User: The target is a glyoxalase from Streptomyces alboflavus: MSILKTYARLYADSVEQSLPLLQQLTGSDEPDFRFTDGEVQLVGIGDFLLFAGPPEERAKHMHGSATVVVADLDDLTETLLAAGAVITEAATPAPTGRYLYARHAGGPEVEYVEWTPELVRRVVPR

The starting minibinder is: SALEEYRKLSKEDQAATLLYALGRAAYETKDEEAKKRYRKLIRKILKKFGAPKPERGDEYFKSLGEKGKKLVEVLGEKELKELVRELMQ

Predicted starting complex, target first:
């Protein structure tokens, strides 16, 4: 099982308010990805995942404490189940690939994502 | 017995218990073909029953995890597959 990248999650009203500082803090000029889910824009940059949009819409994402990109979501699933974690949202397609949510013992809920091969090649060092 | 305790559970709790059993079986096996079959069964359960309801709390799911572990200790792949088949009916 391989973790490829981990994102800390941030929430804001707009990308324009937050992105310049994140670029400065991370030293990254370009996001790893940027896409829209309804009225919420998701921007991955450095080790941050920014959810930007109206408060009611971005709140739908606030239950997750982190986003962890893995090489193989099936392998992750069996690891989670063997460890006794609770799958709280089953694997679902997204523009970056597919994701699930799981709650670890003690309460934190984490988003686990398997990226498309194209995104892995773009973001993860060769 | 572990099987008797499993059969007393609701359909929803049986589904969650089998997820834990199959997840452990898939994690532990060195047989790559068996691992693929376990993964397929896990996907079938999740597709039909969805994700377990998280509001039941950690102690509840820890209990089902232990029941799943006990099933794997006494049942092989064939028996686990039969339990999934019964669950799906």
């Amino acid at each position: 099982m391989s973790i490829l990248k981990t994102y800390a999650r941030l929430y804001a009203d707009s990308v324009e308010q937050s992105l310049p500082l994140l670029q400065q803090l991370t030293g990254s000029d370009e996001p790893d990805f940027r896409f829209t889910d309804g009225e919420v824009q998701l921007v991955g940059i450095g080790d941050f995942l920014l959810f930007a949009g109206p408060p009611e819409e971005r709140a739908k994402h606030m239950h997750g404490s982190a986003t962890v990109v893995v090489a193989d979501l099936d392998d992750l699933t069996e690891t989670l189940l063997a460890a006794g974690a609770v799958i709280t949202e089953a694997a679902t397609p997204a523009p970056t690939g597919r994701y699930l949510y799981a709650r670890h013992a003690g309460g934190p809920e984490v988003e686990y994502v398997e990226w498309t091969p194209e995104l892995v090649r773009r973001v993860v060092p060769r | 017995s572990a099987l008797e305790e499993y059969r007393k559970l609701s359909k929803e709790d049986q589904a969650a218990t089998l997820l834990y059993a199959l997840g452990r079986a898939a994690y532990e096996t060195k047989d790559e073909e068996a691992k693929k079959r376990y993964r397929k069964l896990i996907r079938k359960i999740l597709k039909k029953f969805g994700a377990p309801k998280p509001e039941r709390g950690d102690e509840y799911f820890k209990s089902l995890g232990e029941k799943g572990k006990k099933l794997v200790e006494v049942l092989g792949e064939k028996e686990l597959k039969e339990l999934v088949r019964e669950l799906m009916q």

Where do they meet?

Reply: The site spans a target helix from Asp74 to Ala83, the loops and strand running on to Ala91, and a patch around Arg103. Every structure and binding outcome here is computed, not measured.

User: Binder Leu46, in helix 3, grazes target Ile87. My colleague expects Leu46 to Trp to weaken binding. Is that so?

Reply: No, predicted binding is stronger, and this becomes the running best. Trp46 lies against target Thr77, Ile87 and Ala90, probably covering surface that leucine cannot reach, although binder Ile42 and Arg43 lose their contacts.

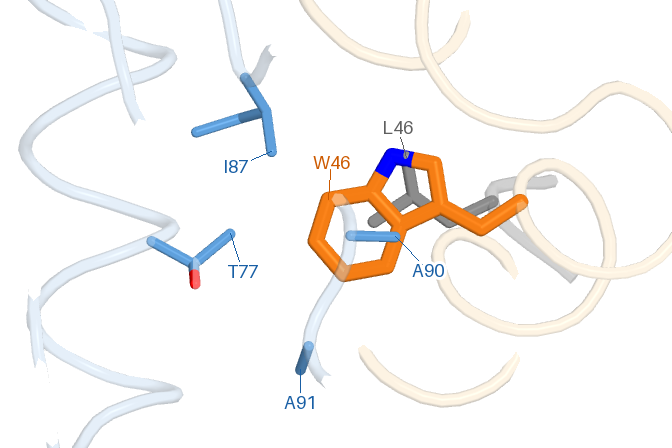
Leu46 to Trp near target Thr77, Ile87, Ala90 and Ala91, with the old side chain gray, the new orange and the target blue. These views use one predicted model apiece and draw its polar contacts as dashes; the text follows the consensus of the predictions, so the two can differ.

User: Binder Arg24 hydrogen-bonds to target Ala82's backbone, while Asp58 bonds to Gly106's backbone and forms a salt bridge with Arg103. Does Arg24 to Leu with Asp58 to Glu gain or lose predicted affinity?

Reply: Neither, so the running best stands. Leu24 rests on target Ala82, and Glu58 only brushes Arg103, Ala105 and Gly106. The polar bonds seem dispensable here, unless the new packing compensates.

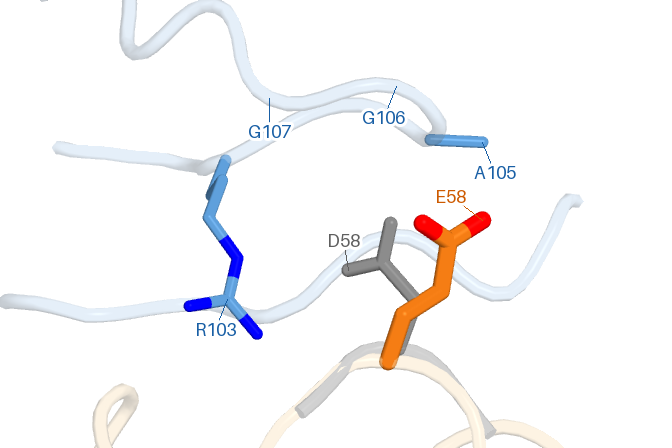
Asp58 to Glu near target Arg103, Ala105, Gly106 and Gly107.

User: In binder helix 2, Tyr20 covers target Leu81 and Gly84 and hydrogen-bonds to Ala85's backbone; Gly23 skims Glu78 and Leu81. Would you expect Tyr20 to Ile with Gly23 to Ala to destabilise the complex?

Reply: Yes, severely: the prediction finds no reliable arrangement. Losing the ring and hydroxyl could be responsible, as could crowding by the added methyl.

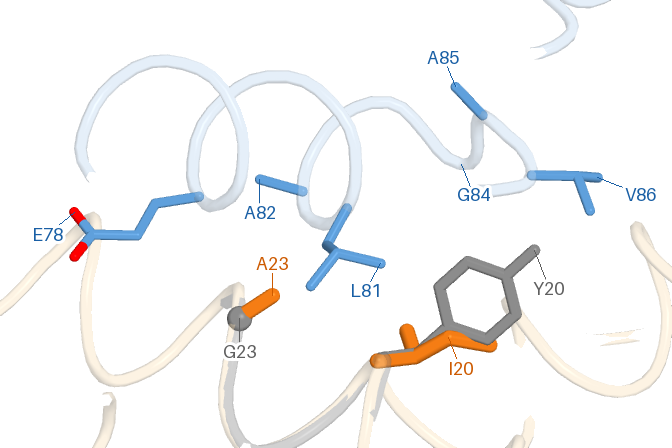
Tyr20 to Ile and Gly23 to Ala, overlaid on the earlier pose, near target Glu78, Leu81, Gly84 and Ala85.

User: Binder Tyr27 lies across target Glu78, Thr79 and Ala82. Is my colleague right to predict poorer binding for Tyr27 to Glu?

Reply: Yes, predicted binding is far poorer, with no dependable placement. Glutamate probably sacrifices the ring's broad packing while putting negative charge beside target Glu78.

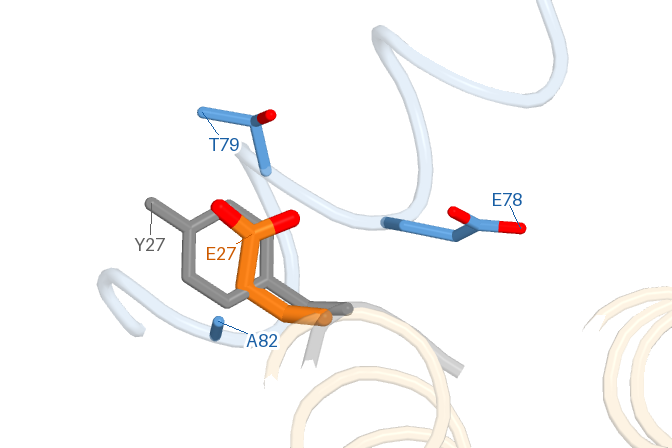
Tyr27 to Glu near target Glu78, Thr79 and Ala82.

User: Binder Ala26 sits against target Glu78. Explain whether Ala26 to Arg gains or loses affinity.

Reply: It loses heavily in the prediction, and its position becomes uncertain. Despite the complementary charge, arginine may be too large for this spot.

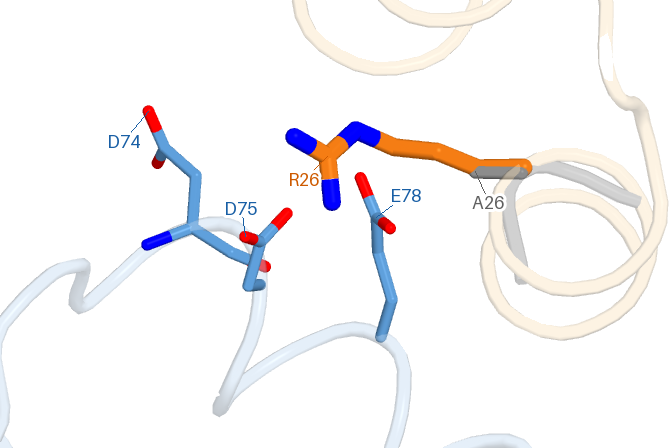
Ala26 to Arg, overlaid on the earlier pose, near target Asp74, Asp75 and Glu78.

User: Binder Lys44, in helix 3, and Val72, in helix 4, make no lasting target contact. Would Lys44 to Glu with Val72 to Ala destabilise the complex?

Reply: No, the modelled complex is greatly stabilised, and both mutations enter the running best. Neither new residue engages the target, though binder Trp46 now reaches target Ala91. The contacts hardly explain so large a gain, and neither mutation can be credited alone.

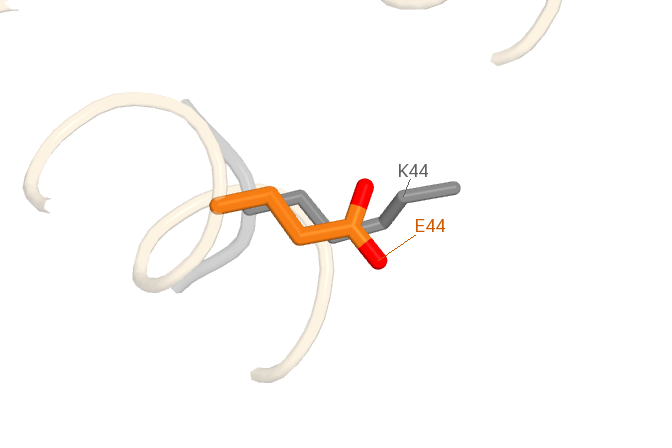
Lys44 to Glu, with no target residue close enough to draw.

User: Binder Asp58 pairs with target Arg103; Gly68 has no stable contact. My colleague expects Asp58 to Glu with Gly68 to Ala to bind more poorly. Do you agree?

Reply: Yes, predicted binding drops sharply. Glu58 loses the salt bridge, Ala68 stays off the target, and binder Trp46 and Ala51 shed contacts. Glu58 is tolerated in an earlier variant, so Ala68 or the changed background may matter.

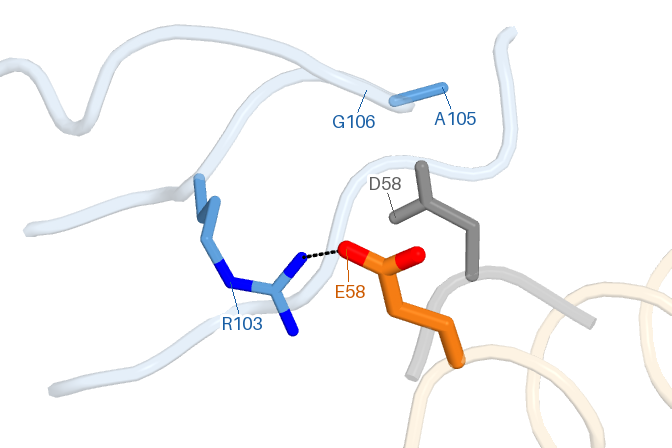
Asp58 to Glu near target Arg103, Ala105 and Gly106.

User: Binder Leu19 now just grazes target Leu81. Does Leu19 to Phe gain or lose affinity?

Reply: It loses a great deal of predicted affinity, leaving no trustworthy pose. The rigid ring may not fit between binder helix 2 and the target.

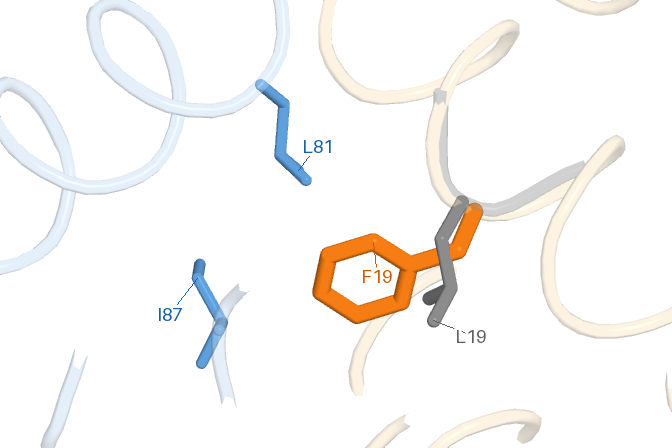
Leu19 to Phe, overlaid on the earlier pose, near target Leu81 and Ile87.

User: Binder Tyr27 covers target Glu78, Thr79 and Ala82, and Phe61 rests on Val86. Would Tyr27 to Ala with Phe61 to Leu destabilise the complex?

Reply: Yes, the predicted loss is large, and docking is uncertain. Both mutations remove aromatic surface, so either could be responsible.

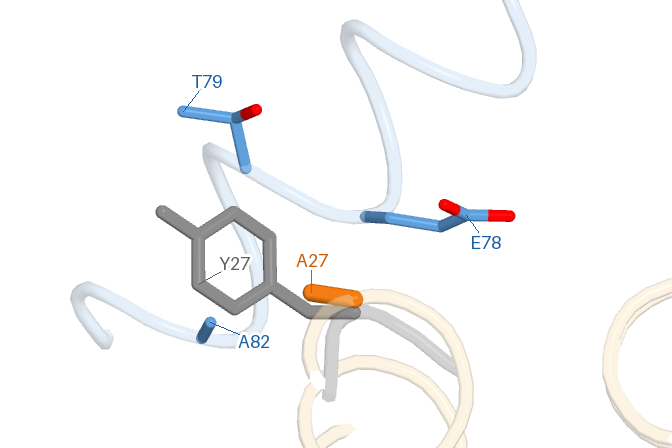
Tyr27 to Ala near target Glu78, Thr79 and Ala82.

User: Binder Gly65, in helix 4, has no consistent target contact. Is Gly65 to Phe expected to bind more poorly, as my colleague thinks?

Reply: Yes, much more poorly in the prediction, with no convincing pose. This version of the binder may not accommodate the ring, though the contacts do not show why.

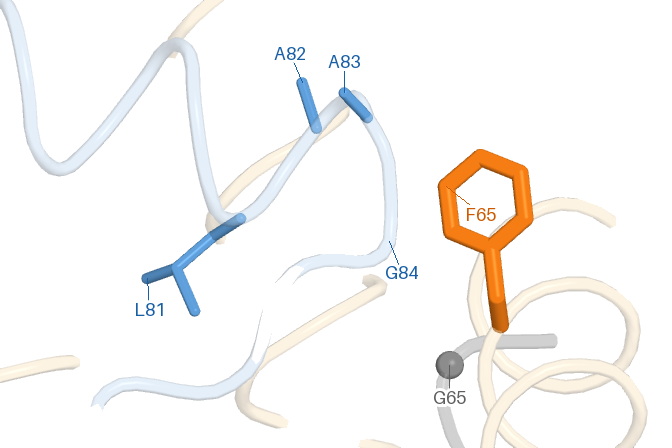
Gly65 to Phe near target Leu81, Ala82, Ala83 and Gly84.

User: In the binder's loop, Ala51 lies on target Thr88 and Glu89, and Pro52 brushes Ile87 and Thr88. Does Ala51 to His with Pro52 to Arg gain or lose affinity?

Reply: Predicted affinity falls steeply. His51 leaves the target, Arg52 only skims target Thr88, and binder Pro54 loses its packing on Thr88 and backbone bond to Arg103. Added bulk or proline's lost rigidity may reshape the loop.

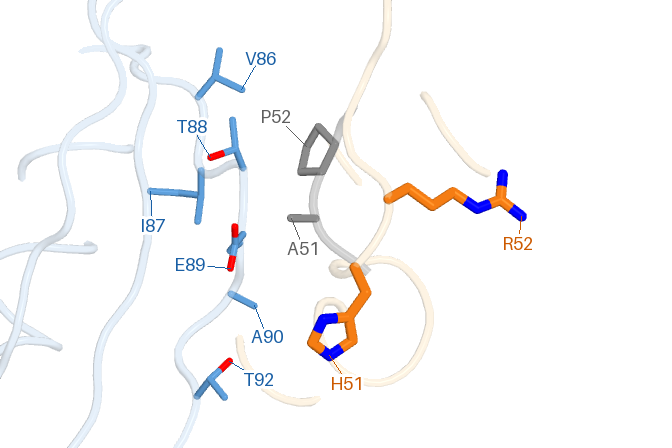
Ala51 to His and Pro52 to Arg beside target Val86 through Ala90.

User: Binder Tyr20 covers target Leu81 and Gly84, bonding to the Gly84 and Ala85 backbone; Arg24 bonds to Ala82. Would Tyr20 to Ile with Arg24 to Leu destabilise the complex?

Reply: Yes, greatly, and no reliable pose is predicted. Leu24 is tolerated earlier, whereas both Ile20 variants fare badly, which points to the missing tyrosine without isolating it.

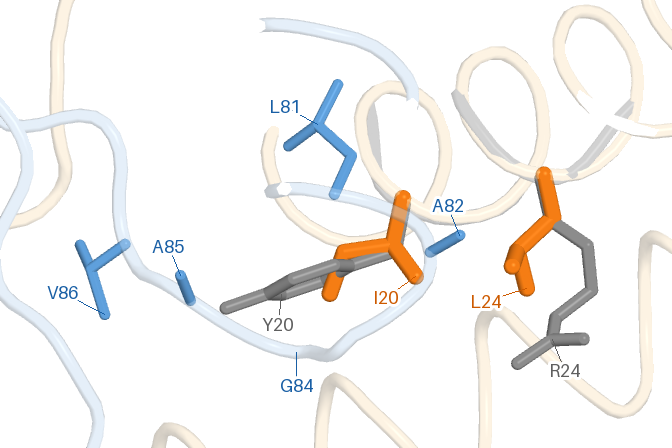
Tyr20 to Ile and Arg24 to Leu, overlaid on the earlier pose, near target Leu81, Ala82, Gly84 and Ala85.

User: Binder Arg39 touches target Asp74 and forms salt bridges with Asp75 and Glu78; Asp58 pairs with Arg103. My colleague predicts weaker binding for Arg39 to His with Asp58 to Gln. Is that fair?

Reply: Yes, predicted binding is far weaker, with no settled placement. Shorter, mostly neutral histidine probably suits the acidic patch poorly, but glutamine also gives up a charge pair.

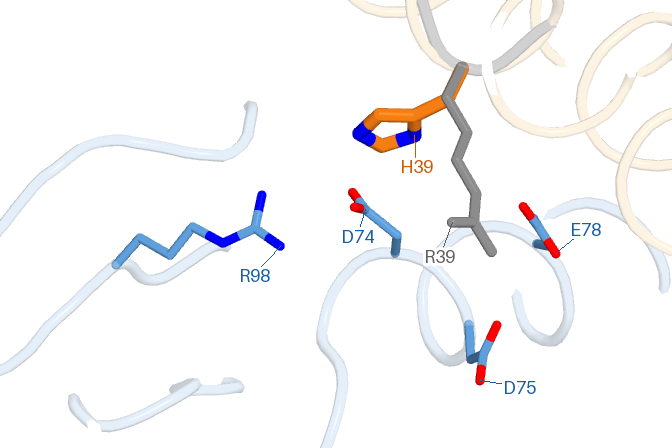
Arg39 to His, overlaid on the earlier pose, near target Asp74, Asp75, Glu78 and Arg98.

User: Neither binder Ala16, in helix 2, nor Gly65 holds a target contact. Does Ala16 to Phe with Gly65 to Phe gain or lose affinity?

Reply: It gains predicted affinity and becomes the running best. Phe65 spreads over target Ala82, Ala83 and Gly84, whose small size suits a flat ring, while contacts shift around binder Trp46 and the loop. Phe16 stays off the target. Since Phe65 alone fares badly, Phe16 may help seat it from within the binder.

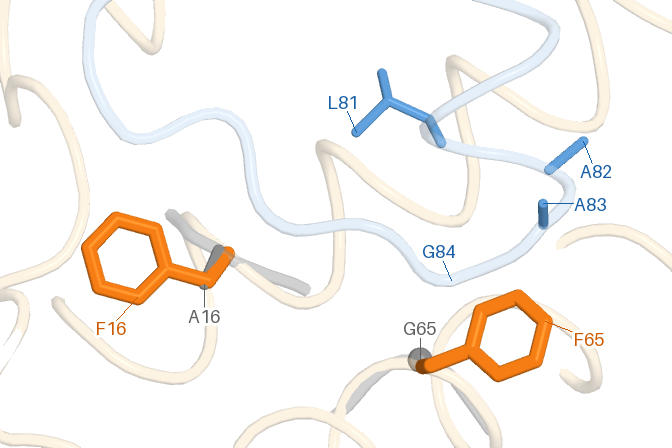
Gly65 to Phe and Ala16 to Phe, with target Leu81, Ala82, Ala83 and Gly84.

User: Binder Tyr27 still covers target Glu78, Thr79 and Ala82, and Phe61 meets Val86. Would Tyr27 to Arg with Phe61 to Ile destabilise the complex?

Reply: Yes, the modelled complex is much less stable and its arrangement doubtful. A positive charge near target Glu78 apparently cannot make up for losing both rings.

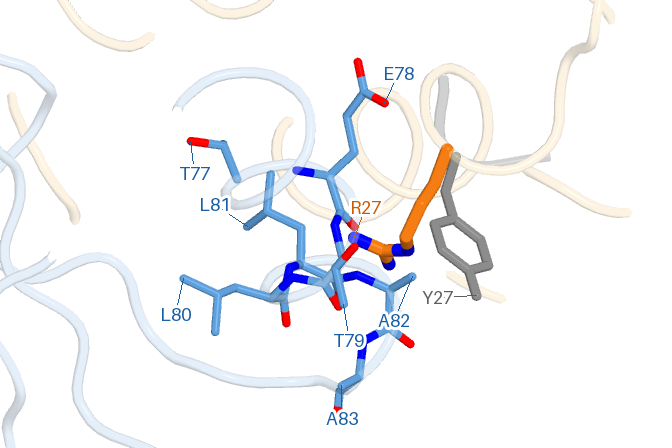
Tyr27 to Arg, overlaid on the earlier pose, beside target Thr77 through Ala83.

User: Binder Phe49, in helix 3, has no persistent target contact. Is my colleague right to expect poorer binding from Phe49 to Trp?

Reply: No, predicted binding is comparable, and the running best keeps Phe49. Binder Ala51 regains target Glu89, but Trp49 stays off the interface, which probably explains the tolerance.

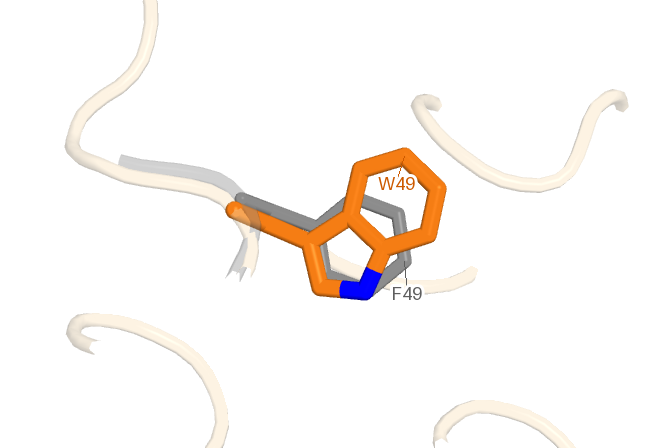
Phe49 to Trp, with no target residue close enough to draw.

User: Binder Ala26 and Tyr27 both touch target Glu78, with Tyr27 extending over Thr79 and Ala82. Does Ala26 to Asn with Tyr27 to Leu gain or lose affinity?

Reply: It loses much of its predicted affinity, and no clear pose emerges. Asparagine may crowd position 26, or leucine may cover too little of the target helix.

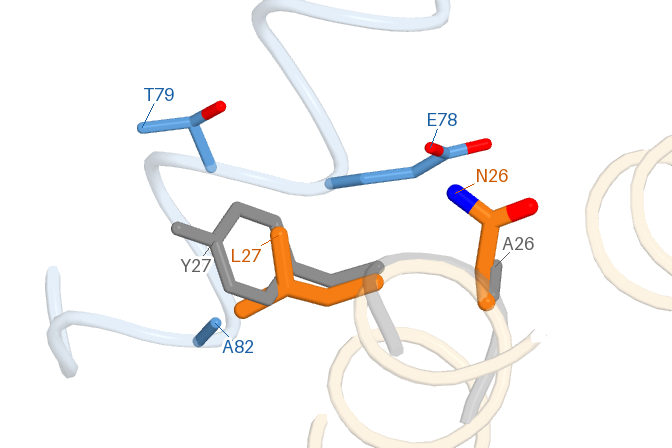
Tyr27 to Leu and Ala26 to Asn near target Glu78, Thr79 and Ala82.

User: Which design comes out best?

Reply: The one carrying Phe16, Glu44, Trp46, Phe65 and Ala72, with a confidently modelled interface and far better predicted binding than the start: SALEEYRKLSKEDQAFTLLYALGRAAYETKDEEAKKRYRKLIREIWKKFGAPKPERGDEYFKSLFEKGKKLAEVLGEKELKELVRELMQ

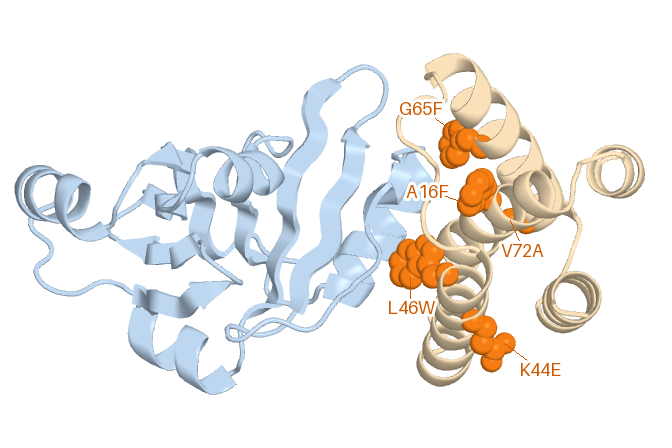
The final complex, with the target pale blue, the binder pale orange and the changed side chains as orange spheres.

User: What does this target want from a binder?

Reply: The predictions favor aromatic rings over its helix and adjoining strand: binder Tyr27 on target Glu78, Thr79 and Ala82; Tyr20 on Leu81 and Gly84, with a backbone hydrogen bond; Trp46 on Thr77, Ile87 and Ala90; Phe61 on Val86; and Phe65 on Ala82 through Gly84, provided binder Phe16 accompanies it.

The favored designs also set binder Lys35 and Arg39 against the target helix's acidic residues, keep Asp58 by target Arg103, and carry Glu44 with Ala72 away from the interface. Binder positions 24 and 49 look more forgiving.

The predictions argue against replacing Tyr27 or enlarging Leu19 or Ala26. From paired mutations only, they also discourage replacing Tyr20, Arg39 or Phe61, enlarging Gly23 or Gly68, and putting bulky residues at Ala51 and Pro52.